Designing a Minibinder for a Bacterial DjlA Domain Protein

The surface this binder covers is made of helices and neighbouring loops, with a mix of nonpolar, polar and charged side chains. It belongs to the target, a bacterial co-chaperone DjlA N-terminal domain-containing protein.

Target sequence: MRKYPPNSPEAAARIVALTLIADGDVNKAELALLDAVAAHEQLGLEREALHGVIDAFCEDLLSSQQLAWSDSCPVDAYTLAALMGEIDAPALRRKVLDLCVRLAQVDGHVAAGESVVLAAAAEHWRLHPGPRAPAADGMHGLAQP

The binder has 63 residues and three helices.

Starting sequence: GPSPAAVLAQRMLVYAARRFLRGSGLDRLRERVLFAYEEEPFGPELREAMRDMRRAFERIKAQ

This is the structural model for those sequences.
Amino acid sequence: MRKYPPNSPEAAARIVALTLIADGDVNKAELALLDAVAAHEQLGLEREALHGVIDAFCEDLLSSQQLAWSDSCPVDAYTLAALMGEIDAPALRRKVLDLCVRLAQVDGHVAAGESVVLAAAAEHWRLHPGPRAPAADGMHGLAQP
Amino acid sequence: GPSPAAVLAQRMLVYAARRFLRGSGLDRLRERVLFAYEEEPFGPELREAMRDMRRAFERIKAQ
């Protein structure tokens, strides 16, 4: 799995793509869904650069031990943590989560496994608030479930 | 039933096969994976096709 610079548009785009793959119809044109939510604009990428990130992600999945995905969890906690760990800026984390939610709404395919990536992202970022998370000064009802 | 992680894994591999293997000279294998996924997502035919896909990709990568 290749690495992108921390908080880069490419790192963010990969998480959005992962959510689309996990929650979407495998045969559906994923590019049309990304266009419907203007994902490239929201992430600060050229449209073709976003498509290139998706292609690179597919290549990495096929070229590594990810193809040895057996009956066990092939996207293990280490792999998910690595992907989520590339994003530590709170504003970018929120933007990624918002895009993923919008993609799920536009796609209309809300399956039993749909929340796996979103749940993993939310949990990881809740446990790892980042090196410069501001104090919750003035926040009175921090809702933590 | 299969775990949420196993569902994610199969979707990611089937999606990657559909997108990456298109036009690669492995079109028949790609179609076999997609057809098997639509018939029975955690069935023996899909598992066999995915193993064959892995072997084919390792041969391509070794060249």

All structures here are predicted, and every verdict on binding is computed from their interfaces rather than measured. Each round makes one edit to the best binder so far, called the parent sequence, and compares the two.

1. Problem: What does Leu8→Gln do in helix 1? The starting design has no reliable placement on the target, so the leucine's contacts are unknown. Solution: The variant is a better predicted binder and becomes the parent sequence. Gln8 grazes target Ala22, Cys73 and Val116. A polar amide may suit this lightly contacted spot better than a hydrocarbon.

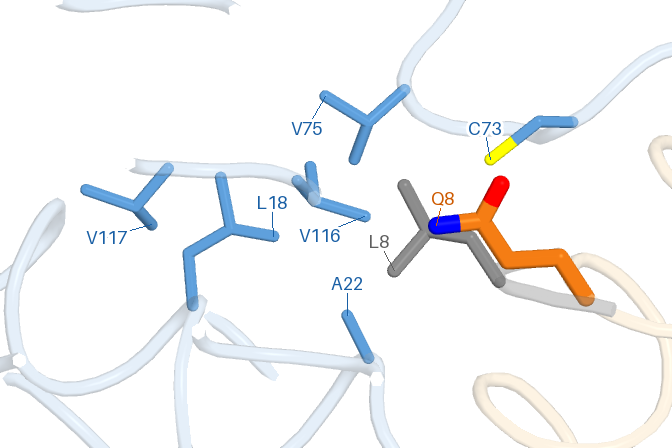
Leu8→Gln is shown with the old side chain gray, the new one orange and target residues, including Ala22, Cys73 and Val116, blue. These views use one predicted model apiece and draw its polar contacts as dashes; the text counts only contacts that most of the models share.

2. Problem: Arg54 in helix 3 hydrogen-bonds to the backbone of target Leu62 and rests against target Leu67. How does Arg54→Ile fare? Solution: It is a far poorer predicted binder and is dropped. No dependable binding arrangement emerges, plausibly because isoleucine has neither arginine's reach nor its side-chain hydrogen-bond donors.

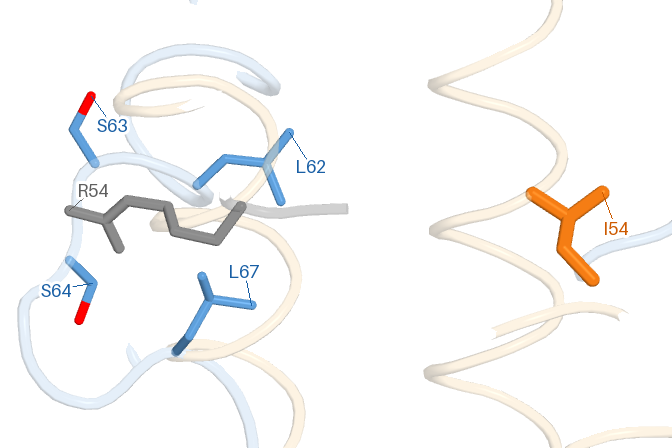
Arg54→Ile is laid onto the parent's pose beside target Leu62, Ser63 and Leu67.

3. Problem: Ala16 in helix 1 sits against target Cys58, Leu61 and Leu62. What follows from Ala16→Tyr? Solution: A far poorer predicted binder results, so alanine stays. The variant cannot be placed with confidence. The ring probably needs more room than exists between the binder and target helices.

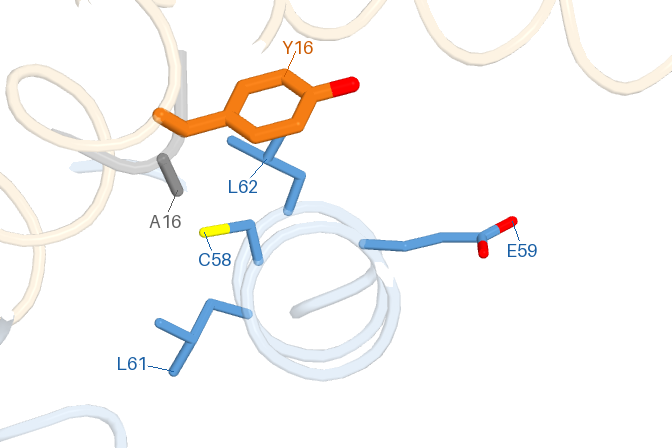
Ala16→Tyr is overlaid on the parent's pose with target Cys58, Leu61 and Leu62.

4. Problem: Leu13 in helix 1 contacts target loop residues Leu67 and Pro74. What is the effect of Leu13→Val? Solution: This variant is a far poorer predicted binder and is set aside. Its position on the target is uncertain. Valine is shorter and branches next to the backbone, so it may lose reach or unsettle the helix.

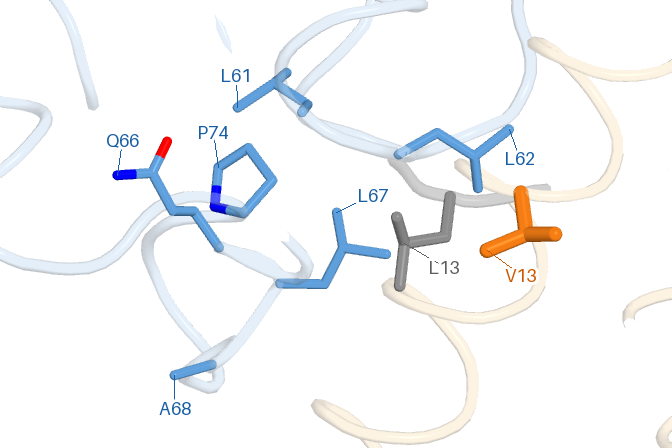
Leu13→Val appears with target Leu62, Leu67 and Pro74.

5. Problem: Ala5, early in helix 1, brushes target Asp71, Ser72 and Cys73. How does Ala5→Arg compare? Solution: Predicted binding is about the same, and the parent sequence stands. Arg5 skims target Cys73, Asp76 and Ala77. Changes elsewhere may cancel: for example, binder Arg47 gains a salt bridge with target Asp71, while binder Arg22 loses one with target Glu30.

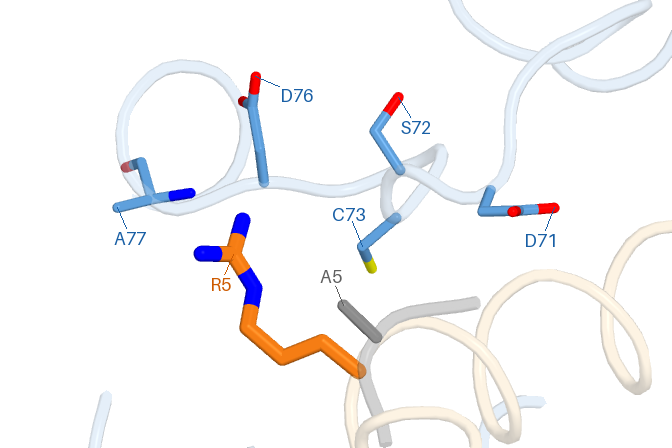
Ala5→Arg is drawn with target Asp71, Cys73, Asp76 and Ala77.

6. Problem: Ala17 in helix 1 makes faint contact with target Leu62. What happens with Ala17→Glu? Solution: The edit gives a far poorer predicted binder and is not kept. The complex has no trustworthy geometry. A likely cost is putting a water-loving carboxylate beside a nonpolar leucine.

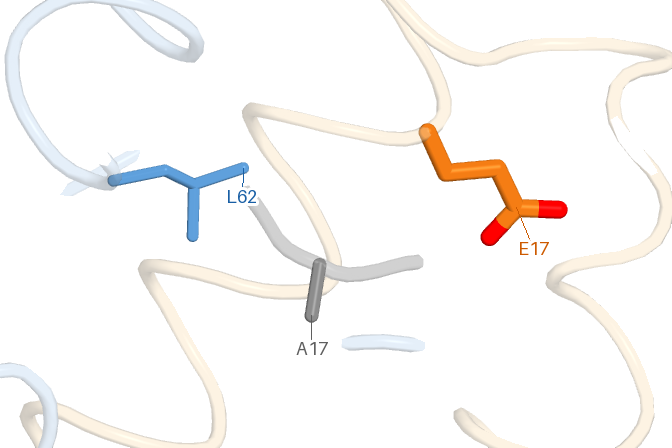
Ala17→Glu is laid onto the parent's pose next to target Leu62.

7. Problem: Lys61, near the end of helix 3, has no persistent target contact. What does Lys61→Phe do? Solution: It makes a far poorer predicted binder, and lysine remains. The variant has no reliable placement, and the old contacts do not explain why. Lysine's charge may offer a loose attraction to nearby target Glu59.

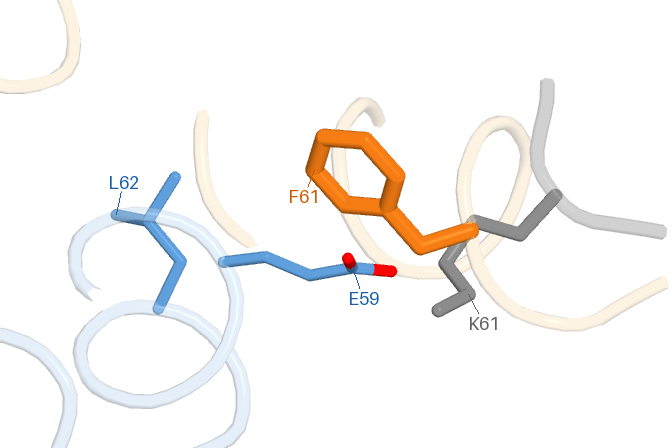
Lys61→Phe is overlaid on the parent's pose with target Glu59 and Leu62.

8. Problem: At the same lysine, still without a steady partner, how does Lys61→Gly fare? Solution: The result is a poorer predicted binder, also discarded. Its docking is uncertain. Losing the charge may again matter, and glycine tends to loosen helices.

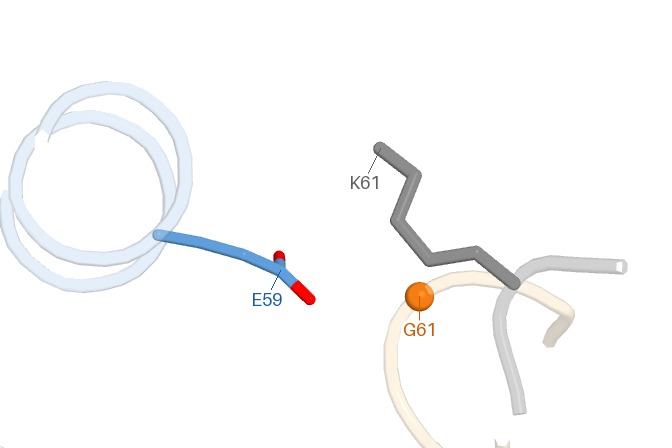
Lys61→Gly is shown near target Glu59.

9. Problem: What about Lys61→Asn, which gives this unpaired position a neutral, polar side chain? Solution: This too is a poorer predicted binder, so Lys61 stays. Again no convincing pose appears. Aromatic, tiny and polar replacements all do worse, which suggests that lysine's charge or length is useful.

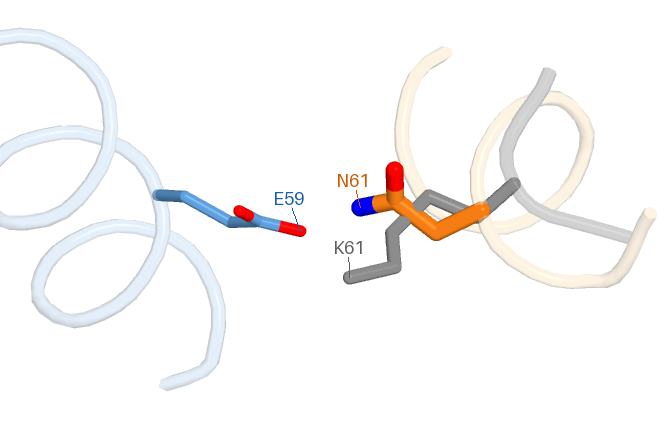
Lys61→Asn is laid onto the parent's pose near target Glu59.

10. Problem: Gly23, late in helix 1, makes no consistent target contact. What comes of Gly23→Lys? Solution: The variant is a far better predicted binder and takes over as the parent sequence. Lys23 forms a salt bridge with target Glu59, a likely source of the gain, and may also steady the helix. Binder Arg11 gains hydrogen bonds to the backbone of target Ala22 and Gly24 and meets target Val26. Binder Arg18 loses its packing against that valine, and binder Arg22 its bridge to target Glu30.

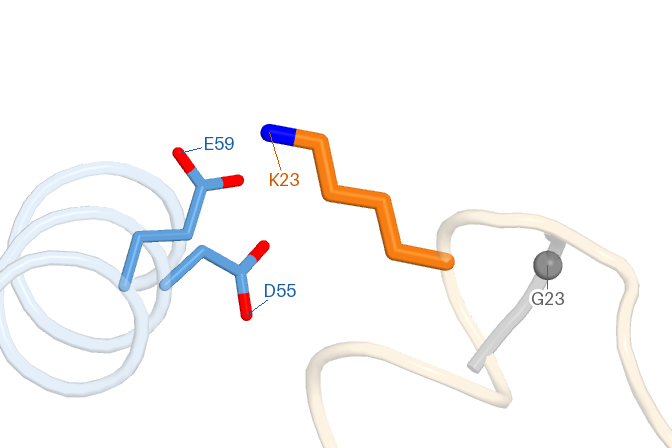
Gly23→Lys is shown with target Asp55 and Glu59, the old binder laid onto the new pose.

11. Problem: Phe20 in helix 1 leans on target Leu62. How does Phe20→Tyr compare? Solution: It is a comparable predicted binder and is not adopted. Tyr20 keeps that contact and adds target Glu59, while binder Lys61 loses the salt bridge it now makes to that glutamate in the parent sequence. The two changes may offset each other.

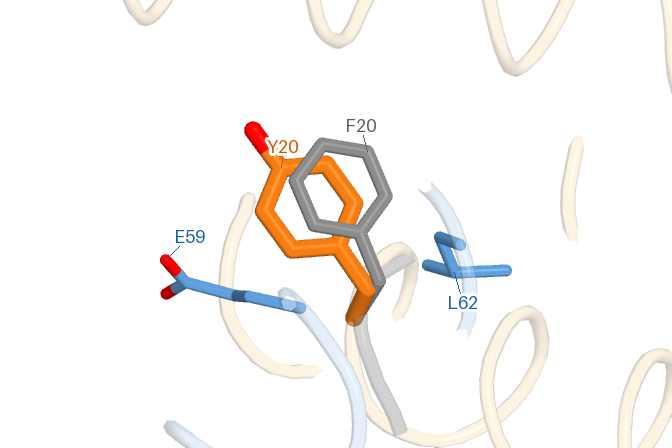
Phe20→Tyr appears beside target Glu59 and Leu62.

12. Problem: Ala6 in helix 1 rests on target Asp71. What is the effect of Ala6→Leu? Solution: Predicted binding hardly moves, so alanine is retained. Leu6 only brushes target Trp69 and Ser70, suggesting that its extra bulk finds no pocket to fill.

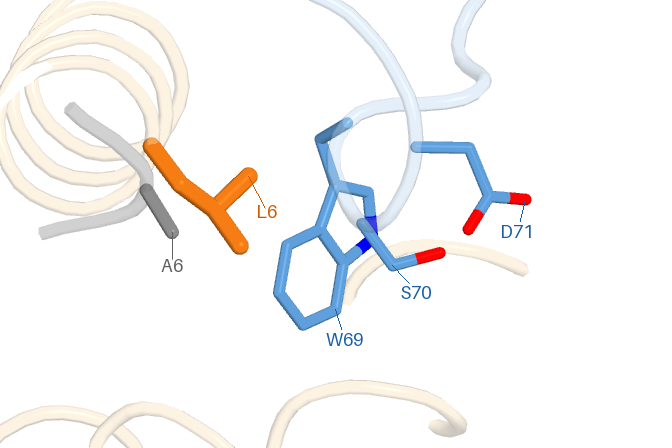
Ala6→Leu is drawn with target Trp69, Ser70 and Asp71.

13. Problem: Phe57 in helix 3 lies against target Glu59, Leu62 and Ser63. What does Phe57→Leu do? Solution: The two are similar predicted binders, and the parent sequence holds. Leu57 keeps only target Leu62, and binder Ala9, Gln10 and Arg11 lose packing on target loops. Covering that leucine may be this position's main contribution.

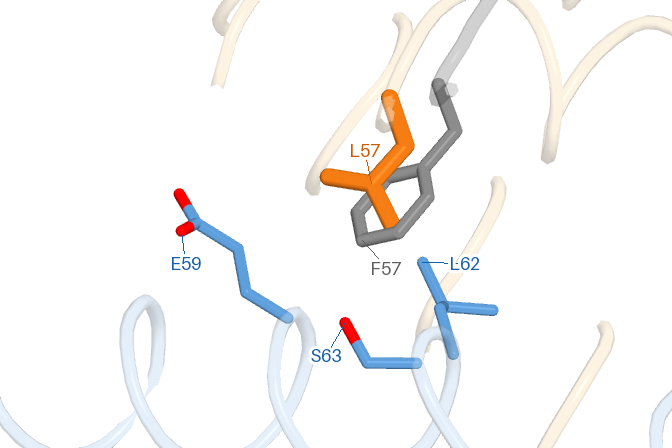
Phe57→Leu is shown with target Glu59, Leu62 and Ser63.

14. Problem: Arg19 in helix 1 forms salt bridges with target Glu30 and Asp55 and lies along target Ile54 and Cys58. How does Arg19→Trp fare? Solution: Predicted binding is roughly level, and arginine stays. Trp19 packs against the same residues plus target Leu31, and hydrogen-bonds to target Asp55, while some contacts shift elsewhere. The broad ring plausibly makes up for the lost charge pairing.

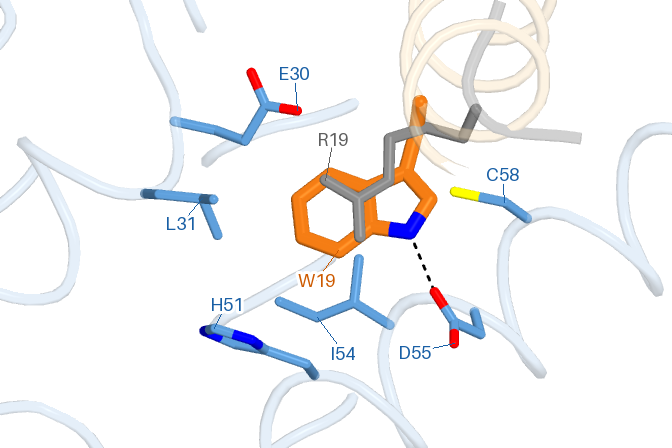
Arg19→Trp appears among target Glu30, Leu31, Ile54, Asp55 and Cys58.

15. Problem: Binder Leu13 now contacts target Leu67 and Trp69. What follows from Leu13→Glu? Solution: It is about as good a predicted binder, and is not carried forward. Glu13 grazes target Leu62, Leu67 and Trp69. Binder Arg19 gains a hydrogen bond to target His51, while binder Ala16 and Arg54 lose some packing. Set beside valine, this suggests that length or helix preference matters more than hydrophobicity, although the parent sequence has changed since that round.

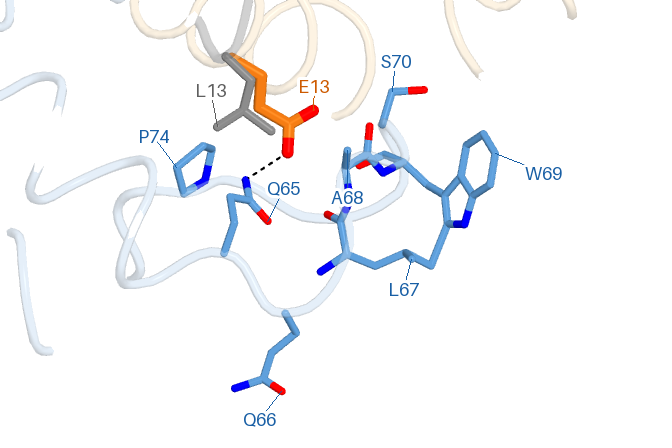
Leu13→Glu is drawn with target Leu67, Trp69 and Pro74.

16. Problem: Ser24, at the end of helix 1, has no lasting target contact. What happens with Ser24→His? Solution: A better predicted binder results and becomes the parent sequence. His24 has no steady partner on the target either, and binder Val14 loses contact with target Val26, so the contacts leave the gain unexplained.

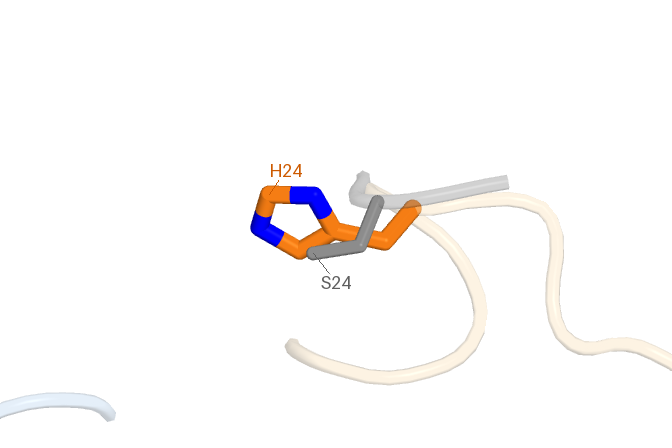
Ser24→His is shown with no target residue close enough to draw.

The best design overall carries Leu8→Gln, Gly23→Lys and Ser24→His. It is a far better predicted binder than the start, with a confidently modelled interface.

Final sequence: GPSPAAVQAQRMLVYAARRFLRKHGLDRLRERVLFAYEEEPFGPELREAMRDMRRAFERIKAQ

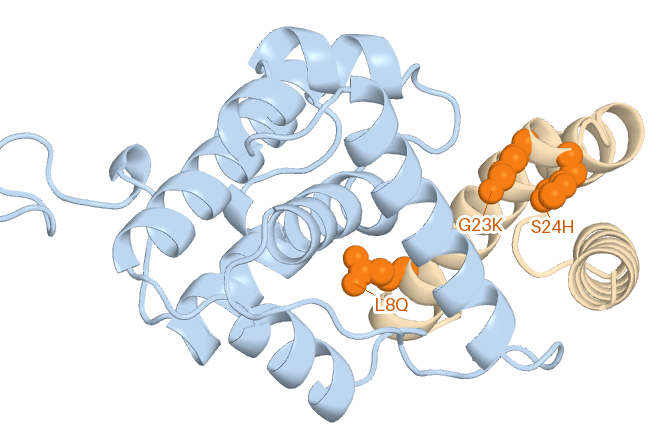
The final complex shows the target in pale blue and the binder in pale orange, with side chains that differ from the start as orange spheres.

What does this target want? The predictions favor a nonpolar centre carried mostly by binder helix 1. Binder Met12 and Tyr15 cover the area around target Ile21, while a small Ala16 fits against target Cys58, Leu61 and Leu62. Binder Phe20, Met53 and Phe57 also gather on target Leu62, whose backbone accepts a hydrogen bond from binder Arg54.

Around that centre, they favor positive charges facing the target's acids: binder Arg18, Arg19 and Arg22 at target Glu30, Arg19 also at target Asp55, and binder Lys23 and Lys61 at target Glu59. Binder Gln8 and Arg11 add hydrogen bonds to the backbone of target Ala22, and histidine is favored over serine at binder position 24 for no evident reason.

In the binder, Arg5, Leu6, Glu13, Trp19, Tyr20 and Leu57 are each tolerated without predicted gain. The predictions argue against a bulky ring at 16, an acid at 17, valine at 13, isoleucine at 54 and giving up the lysine at 61.